Mutations in a nanobody directed at a Micromonospora DUF6966 protein

The nanobody covers a largely helical face of a DUF6966 domain-containing protein from Micromonospora. On this surface, tryptophans lie among charged side chains, next to a glycine-containing loop.

Target: MADAADPLFDHRLRELASALEELAHLLLNNGAQDWSTWVERILSDLKRYDAGTLDRLLGAYRGMGSFNDLVVGSWSPGPTPTGVREANDRLAALRERCYTLASYLRGELRRP

Starting nanobody: EVQLVESGGGLVQAGGSLRLSCVASGIIDDIELMAWYRQPPGNERDWVATILGGSTNYADSVKGRFTVSRDNAKNTLYLQMNSLEPEDTATYYCWDNEDDIWGQGTLVTVSS

Predicted complex (target, then binder):
């Protein structure tokens, strides 16, 4: 625990770790193994309080077409399977949650 | 200690091709997530392409014309640019997620 005197920071850190874990599982289960492995690395670094972890995570959100635009599932002709749509909806939600939590935590670490 | 050095820029006629290189030098850590960005004259830096393992993503404006690739044995990231247009004129930068570092850039000028 990085700072027992800041329970909101610690709570948000645990929320981010949980969201990253779910995100890695979602990516792996839907064929995005490279991104899942990268997210697992971020999660591991976060648990070790590695300096720069939040910058590395937020760096992946930089620009259109980066992690922000990642979609999972088969890109085949025909109707999109319901499971693929549900997976991409959850991906978007987890991505947004991770961004919000990481931005908050980085802002707290940068306070004077 | 780690530096990224871009090369391969120059003047080329519309419709032409160039290949940019980005060599990582110094003490090399894992290079997993890397990207190309470009800064057109008088404008902000825009995302161009990302590579993570075997996964690649491209900005819509360059899809089908640009290809990002990597030679891990040489610690080199490449950007093959085909069917160049005047709108591709920019300083091109390489970026490494692990260390959040940028190269100094290489200028590409596409003339009509």
């Amino acid at each position: 625990m990085a700072d027992a005197a800041d329970p909101l920071f610690d709570h948000r850190l645990r929320e981010l770790a949980s969201a990253l874990e779910e995100l890695a599982h979602l990516l792996l289960n839907n064929g995005a193994q490279d991104w899942s492995t990268w997210v697992e690395r971020i999660l591991s670094d976060l648990k070790r309080y590695d300096a720069g972890t939040l910058d590395r995570l937020l760096g992946a959100y930089r620009g259109m077409g980066s992690f922000n635009d990642l979609v999972v599932g088969s890109w085949s002709p025909g109707p999109t399977p319901t499971g693929v749509r549900e997976a991409n909806d959850r991906l978007a939600a987890l991505r947004e949650r991770c961004y919000t939590l990481a931005s908050y935590l980085r802002g707290e670490l940068r306070r004077p | 200690e780690v530096q990224l050095v871009e090369s391969g820029g120059g003047l080329v006629q519309a419709g032409g091709s160039l290949r940019l290189s980005c060599v990582a030098s110094g003490i090399i850590d894992d290079i997993e997530l890397m990207a190309w960005y470009r800064q057109p004259p008088g404008n902000e830096r825009d995302w161009v392409a990302t590579i993570l393992g075997g996964s690649t993503n491209y900005a819509d404006s360059v899809k089908g014309r640009f290809t990002v690739s990597r030679d891990n044995a040489k610690n080199t990231l490449y950007l093959q640019m085909n069917s160049l247009e005047p709108e591709d004129t920019a300083t091109y930068y390489c970026w490494d997620n692990e260390d959040d570092i940028w190269g100094q850039g290489t200028l590409v000028t596409v003339s009509s």

All structures and effects on binding come from a prediction model and are presumably reasonable guesses, but none is measured. Residues are numbered sequentially along each chain, without an antibody numbering scheme. Every mutation is in the nanobody, and each variant is built on and compared with the baseline, the best design so far.

Variant 1. Isoleucine goes in place of Leu52, which rests on target Asp34, Trp35 and Trp38, and aspartate in place of Gly53, which grazes that Asp34. The variant ranks lower. Ile52 keeps both tryptophan contacts, but Asp53 lies against target Asp34, and repulsion between the two acids is a likely cause.

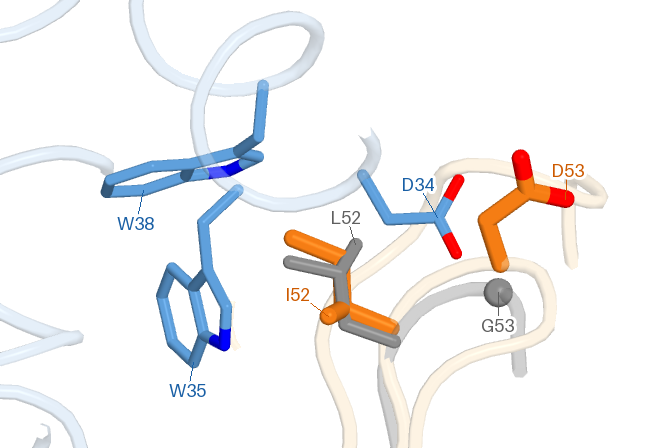
Ile52 and Asp53 with target Asp34, Trp35 and Trp38, with old side chains gray, new ones orange and target residues blue. In every panel, a dashed line is a polar contact in that particular model; some don't hold up in repeat predictions, and the text doesn't count them.

Variant 2. Phenylalanine stands in place of Glu32, which forms a salt bridge with target Arg41, and tyrosine in place of Glu98, which only brushes target Arg41 and Arg56. Computed binding is essentially unchanged. Phe32 finds no lasting partner, while Tyr98 lies against target Arg56 and nanobody Ile31 reaches target Arg41. This packing may offset the lost salt bridge.

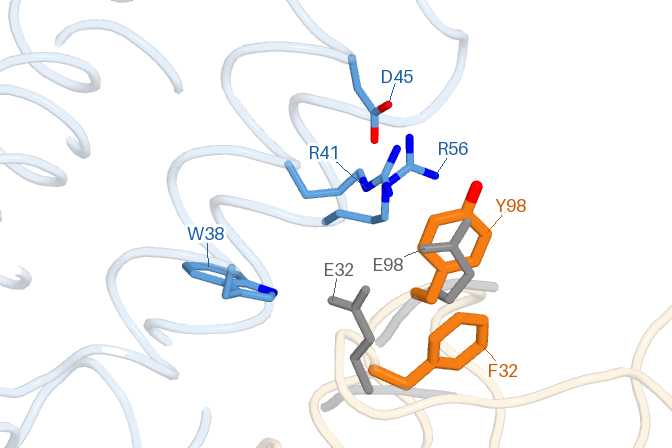
Tyr98 and Phe32 with target Trp38, Arg41, Asp45 and Arg56.

Variant 3. The mutations are alanine in place of Leu33, phenylalanine in place of Gly54, serine in place of Glu98 and glutamate in place of Asp100. Leu33 covers target Trp35, Trp38 and Ala60, the Gly54 backbone hydrogen-bonds to target Asp34, Glu98 makes marginal contact, and Asp100 pairs with target Arg62. The variant ranks far worse and has no reliable pose. Lost hydrophobic bulk at 33 or crowding at 54 could be responsible.

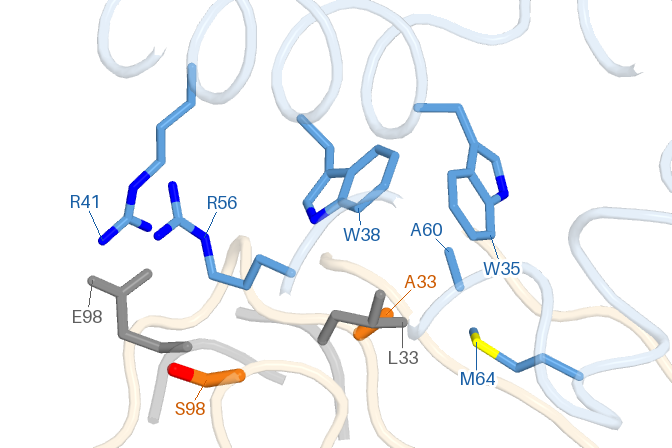
Ala33 and Ser98 with target Trp35, Trp38, Arg41, Arg56, Ala60 and Met64.

Variant 4. Isoleucine in place of Leu52, which contacts target Asp34, Trp35 and Trp38, is the only mutation. The rank holds about level. Ile52 keeps all three contacts, as suits a hydrophobic side chain of equal size, which points to Asp53 as the liability in variant 1.

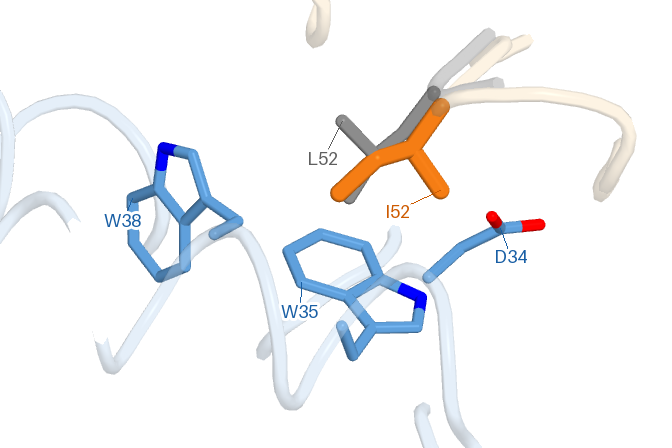
Ile52 with target Asp34, Trp35 and Trp38.

Variant 5. Valine goes in place of Gly53, at the edge of target Asp34, and methionine in place of Asn97, which hydrogen-bonds to target Trp38 and the backbone of target Arg56. Together they are expected to hurt. The pose shifts, with Met97 moving to target Arg62 and Val53 settling on target Trp35 and Trp38, which nanobody Leu33 leaves. Losing the polar anchor at 97 may let the nanobody slide.

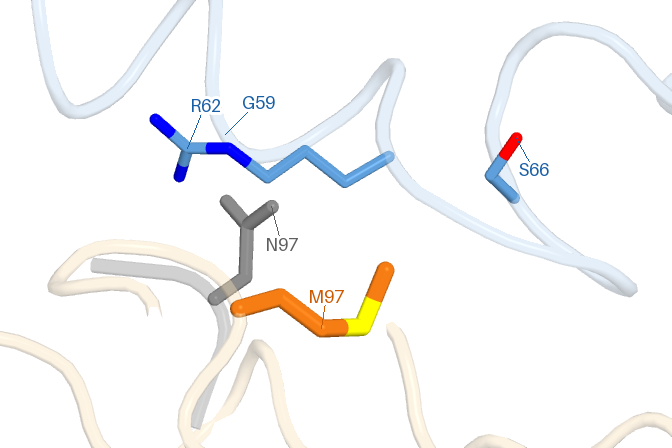
Met97 with target Gly59, Arg62 and Ser66, the old binder overlaid on the new pose.

Variant 6. This variant has glutamine in place of Asp100, a salt-bridge partner of target Arg62. Computed binding goes up, and it becomes the baseline. Gln100 rests on target Asp55, where a neutral amide probably fits better than an acid. Nanobody Ile31 gains contacts with target Thr37 and Arg41, while nanobody Asn97 trades its hydrogen bond to target Trp38 for packing on target Gly59.

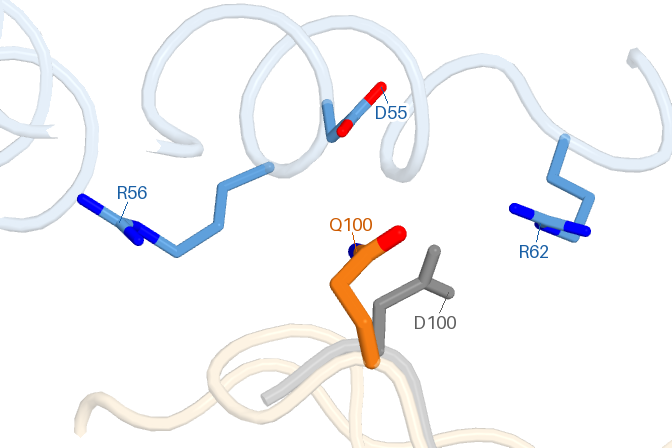
Gln100 with target Asp55, Arg56 and Arg62.

Variant 7. Isoleucine goes in place of Leu52, on target Asp34 and both tryptophans, and tyrosine in place of Glu98, which now hydrogen-bonds to target Trp38 and forms a salt bridge with target Arg56. The variant is less likely to bind, by the model. Ile52 preserves its contacts, but Tyr98 only leans on target Arg56. Unlike in variant 2, the glutamate has polar bonds to lose, which may explain the difference.

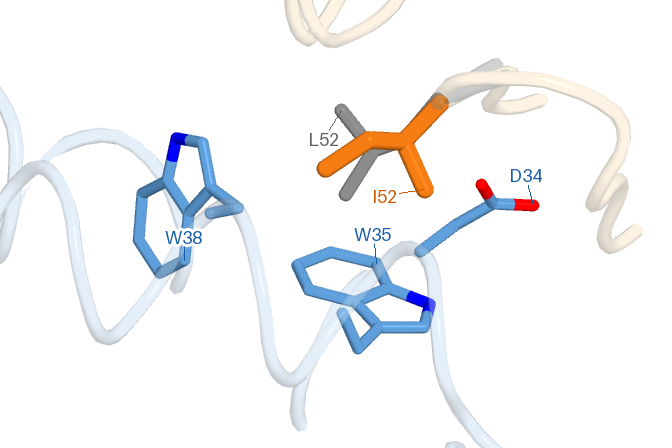
Ile52 beside target Asp34, Trp35 and Trp38.

Variant 8. Tyrosine stands in place of Ile31, histidine in place of both Leu33 and Leu52, and leucine in place of Asn97. Ile31 touches target Thr37 and Arg41, the leucines cover the target tryptophans, and Asn97 bonds to the backbone of target Arg56. Computed binding falls sharply, and no dependable pose emerges. Making the hydrophobic patch more polar while removing a hydrogen bond plausibly disrupts the fit.

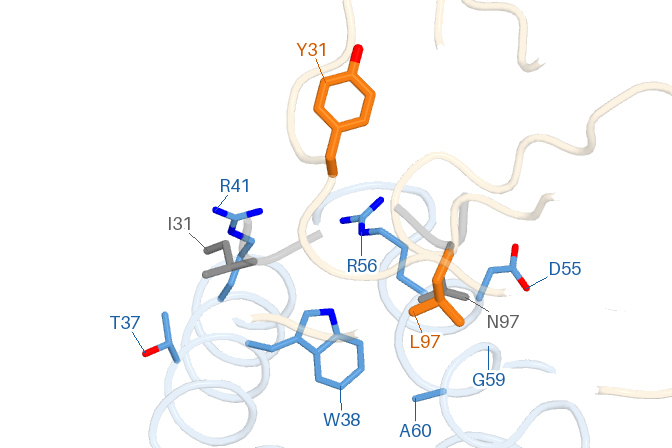
Leu97 and Tyr31, overlaid on the earlier pose, with target Thr37, Trp38, Arg41, Asp55, Arg56, Gly59 and Ala60.

Variant 9. Serine goes in place of Tyr58, which has no stable target contact, and leucine in place of Asn97, which engages target Arg56 and Gly59. The variant ranks much lower, and the model cannot place it with confidence. Leucine's side chain cannot hydrogen-bond to the target backbone, a likely cause, although Tyr58 could also support the nanobody's fold.

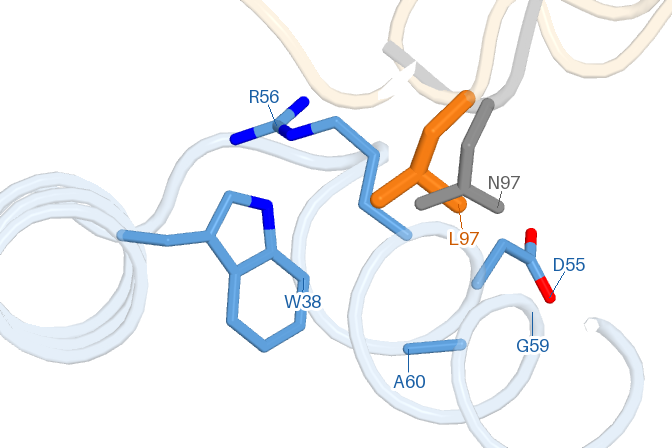
Leu97 with target Trp38, Asp55, Arg56, Gly59 and Ala60.

Variant 10. The mutations are leucine in place of Ile31, arginine in place of Gly53, asparagine in place of Ser55 and proline in place of Glu98. Ile31 contacts target Thr37 and Arg41, Gly53 skims target Asp34, Ser55 hydrogen-bonds to it, and Glu98 engages target Trp38 and Arg56. The set is expected to hurt greatly, and the pose is uncertain. Arginine may crowd CDR2, or proline may distort CDR3.

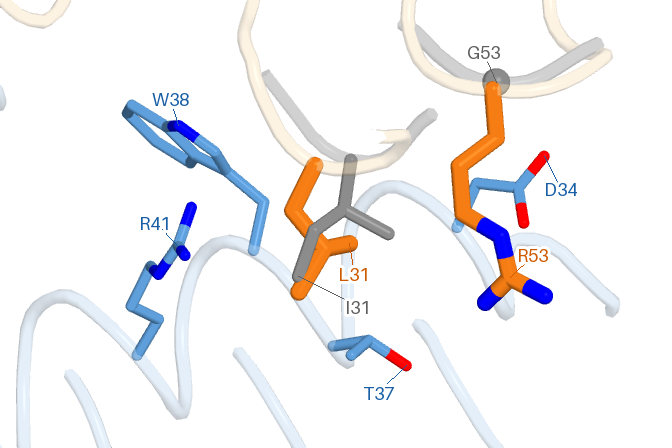
Leu31 and Arg53 with target Asp34, Thr37, Trp38 and Arg41.

Variant 11. Proline goes in place of Ile31, isoleucine in place of Leu33, glutamate in place of Gly54 and threonine in place of Asn97. The old residues contact, respectively, target Thr37 and Arg41; Trp35, Trp38 and Ala60; Asp34; and Arg56 and Gly59. The variant ranks worse. In a shifted pose, Pro31 loses contact, Ile33 keeps only the tryptophans, Glu54 retains the backbone bond and Thr97 meets target Ala60. As in variant 5, the shift accompanies the loss of Asn97, suggesting an anchoring role.

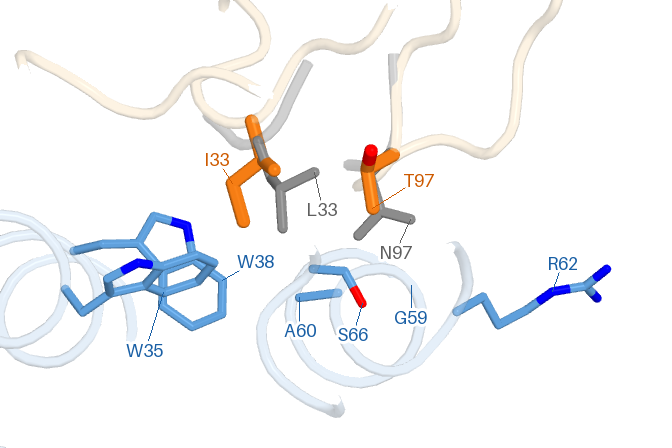
Thr97 and Ile33 with target Trp35, Trp38, Gly59, Ala60, Arg62 and Ser66, the old binder overlaid on the new pose.

Variant 12. The single mutation is tyrosine in place of Leu33, which sits on target Trp35, Trp38 and Ala60. Computed binding goes down. Tyr33 keeps two of these contacts but misses target Trp38, so the larger ring may fit poorly in this pose.

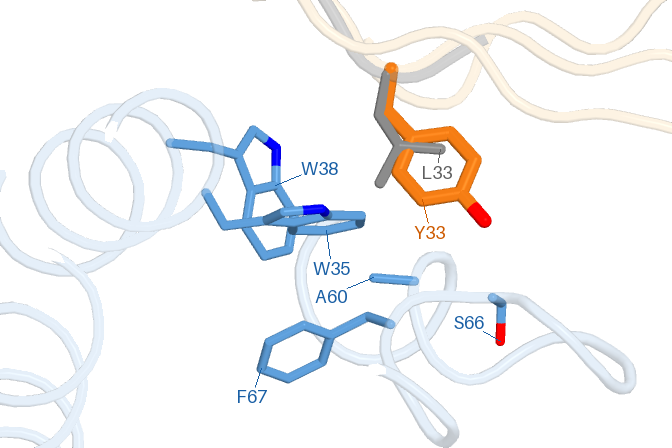
Tyr33 with target Trp35, Trp38, Ala60, Ser66 and Phe67.

Variant 13. Tyrosine stands in place of Glu32, Leu33 and Glu98, and isoleucine in place of Leu52. Glu32 by now scarcely reaches target Arg41, the leucines cover the target tryptophans, and Glu98 bonds to target Trp38 and Arg56. The variant ranks higher, and all four mutations carry forward.

The pose shifts, and Tyr32 lies across target Thr37, Trp38 and Arg41 while hydrogen-bonding to the side chain and backbone of target Asp34. Tyr33 reaches both tryptophans, Ile52 stays on them, Tyr98 rests on target Arg56, and nanobody Asp30 pairs with target Arg41. The other three mutations rank lower in variants 7 and 12, so Tyr32 probably makes the combination work, though it is never tested alone.

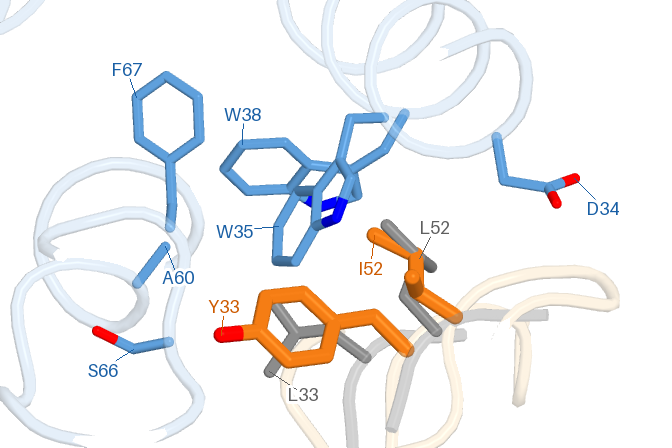
Tyr33 and Ile52 with target Asp34, Trp35, Trp38, Ala60, Ser66 and Phe67.

Variant 14. Glutamine goes in place of Tyr32, which spans target Asp34, Thr37, Trp38 and Arg41, and glycine in place of Ser55, which bonds to that Asp34 through both side chain and backbone. The variant is far less likely to bind, by the model. Gln32 makes no persistent contact and Gly55 keeps only the backbone bond. Removing two hydroxyls from the aspartate, along with the ring's packing, probably explains the drop.

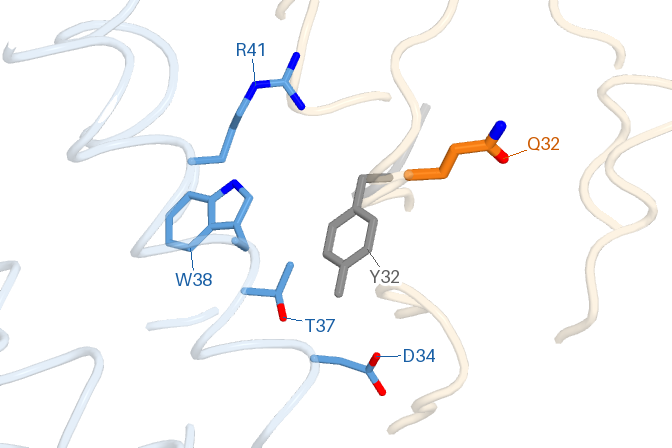
Gln32 with target Asp34, Thr37, Trp38 and Arg41.

Variant 15. Asparagine stands in place of Tyr32, with its bonds to target Asp34 and broad packing, and leucine in place of Ile52, on target Trp35 and Trp38. The result ranks far lower. Leu52 covers both tryptophans and target Asp34, but Asn32 is disengaged. Since leucine and isoleucine are about equivalent in variant 4, the missing tyrosine is the probable cause.

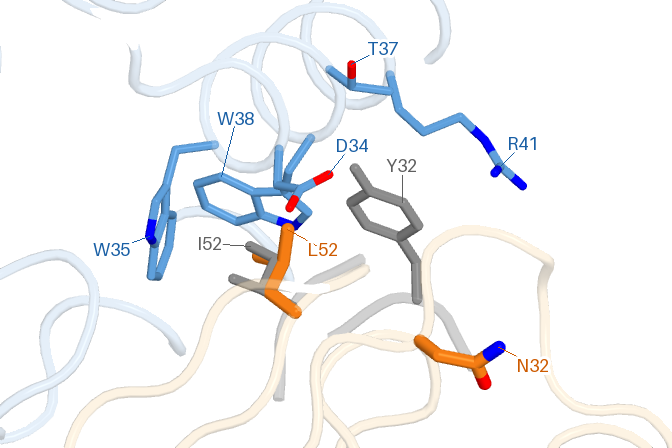
Leu52 and Asn32 with target Asp34, Trp35, Thr37, Trp38 and Arg41.

Variant 16. Leucine goes in place of Ile31 and threonine in place of Asn57, neither of which holds a steady target contact in this baseline. The pair is expected to help and enters the baseline. Neither new residue engages the target, although nanobody Tyr33 gains a hydrogen bond to the backbone of target Phe67. The effect may be indirect, as the mutated residues' own contacts do not explain it.

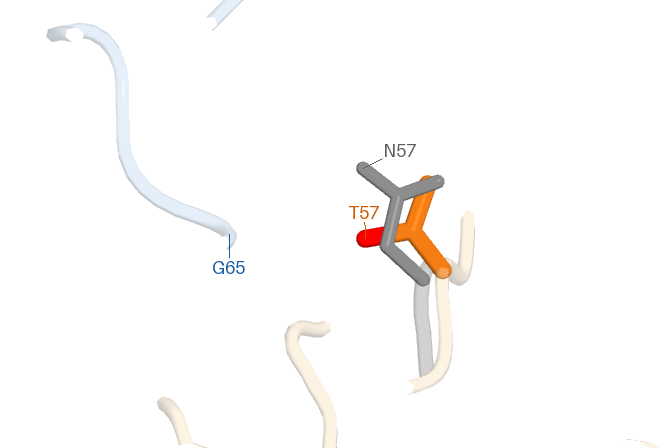
Thr57 with target Gly65.

Variant 17. Asparagine goes in place of Asp30, which is salt-bridged to target Arg41, and arginine in place of Tyr98, which lies against target Arg56. Computed binding drops steeply. Asn30 loses contact, Arg98 makes a backbone hydrogen bond to target Arg56, and nanobody Tyr33 and Thr50 lose their bonds to the target loop. Removing an acid and adding a base probably suits this arginine-rich surface poorly.

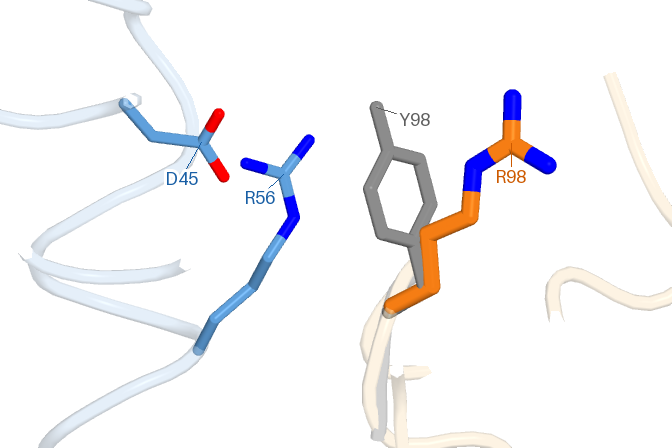
Arg98 with target Asp45 and Arg56.

Variant 18. The mutations are valine in place of Tyr32, threonine in place of Tyr33, tryptophan in place of Ile52 and glutamine in place of Asn97. All four old residues contact target Trp38, and the tyrosines and asparagine also hydrogen-bond to target Asp34, Phe67 and Arg56. The variant ranks much worse, with no trustworthy pose. Reshaping so much of the core probably destroys the fit, though no one mutation can be singled out.

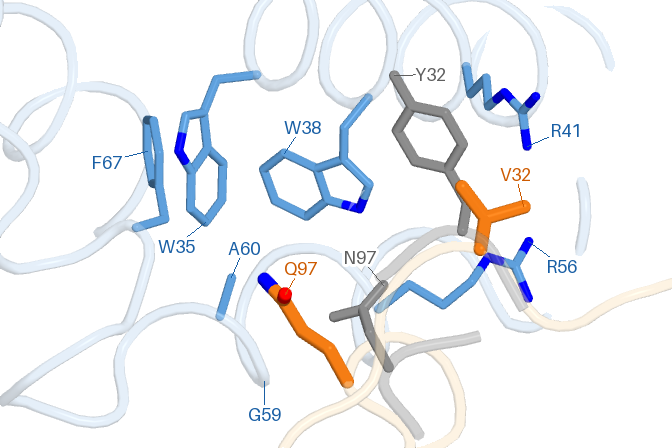
Val32 and Gln97, overlaid on the earlier pose, with target Trp35, Trp38, Arg41, Arg56, Gly59, Ala60 and Phe67.

Variant 16 is the best design overall, ranking far above the start with a confidently predicted interface. It carries Leu31, Tyr32, Tyr33, Ile52, Thr57, Tyr98 and Gln100.

Final nanobody: EVQLVESGGGLVQAGGSLRLSCVASGIIDDLYYMAWYRQPPGNERDWVATIIGGSTTYADSVKGRFTVSRDNAKNTLYLQMNSLEPEDTATYYCWDNYDQIWGQGTLVTVSS

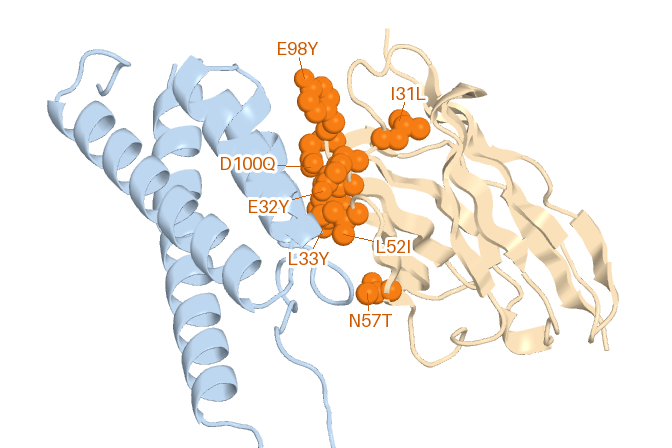
The final complex, with the target pale blue, the binder pale orange and side chains that differ from the start as orange spheres.

The predictions favor a nanobody that covers target Trp35 and Trp38 with hydrophobic side chains and surrounds target Asp34 with hydrogen-bond donors. Tyrosine at nanobody position 32 does both jobs, supported by leucine or isoleucine at 52, the Gly54 backbone and the Ser55 hydroxyl. Tyrosines at 33 and 98 are favored only in the combination that includes Tyr32. The model also favors an acid at 30 for target Arg41, asparagine at 97 for the backbone of target Arg56, and neutral glutamine at 100 beside target Asp55. Nanobody Trp47, Thr50, Trp95 and Trp102 hold the target stretch from Gly59 to Gly65.

The changes to avoid, inferred mostly from combined mutations, are an acid at 53 next to target Asp34, a lost negative charge at 30, a positive charge at 98 near target Arg56, an amide in place of Tyr32, and replacement of Asn97.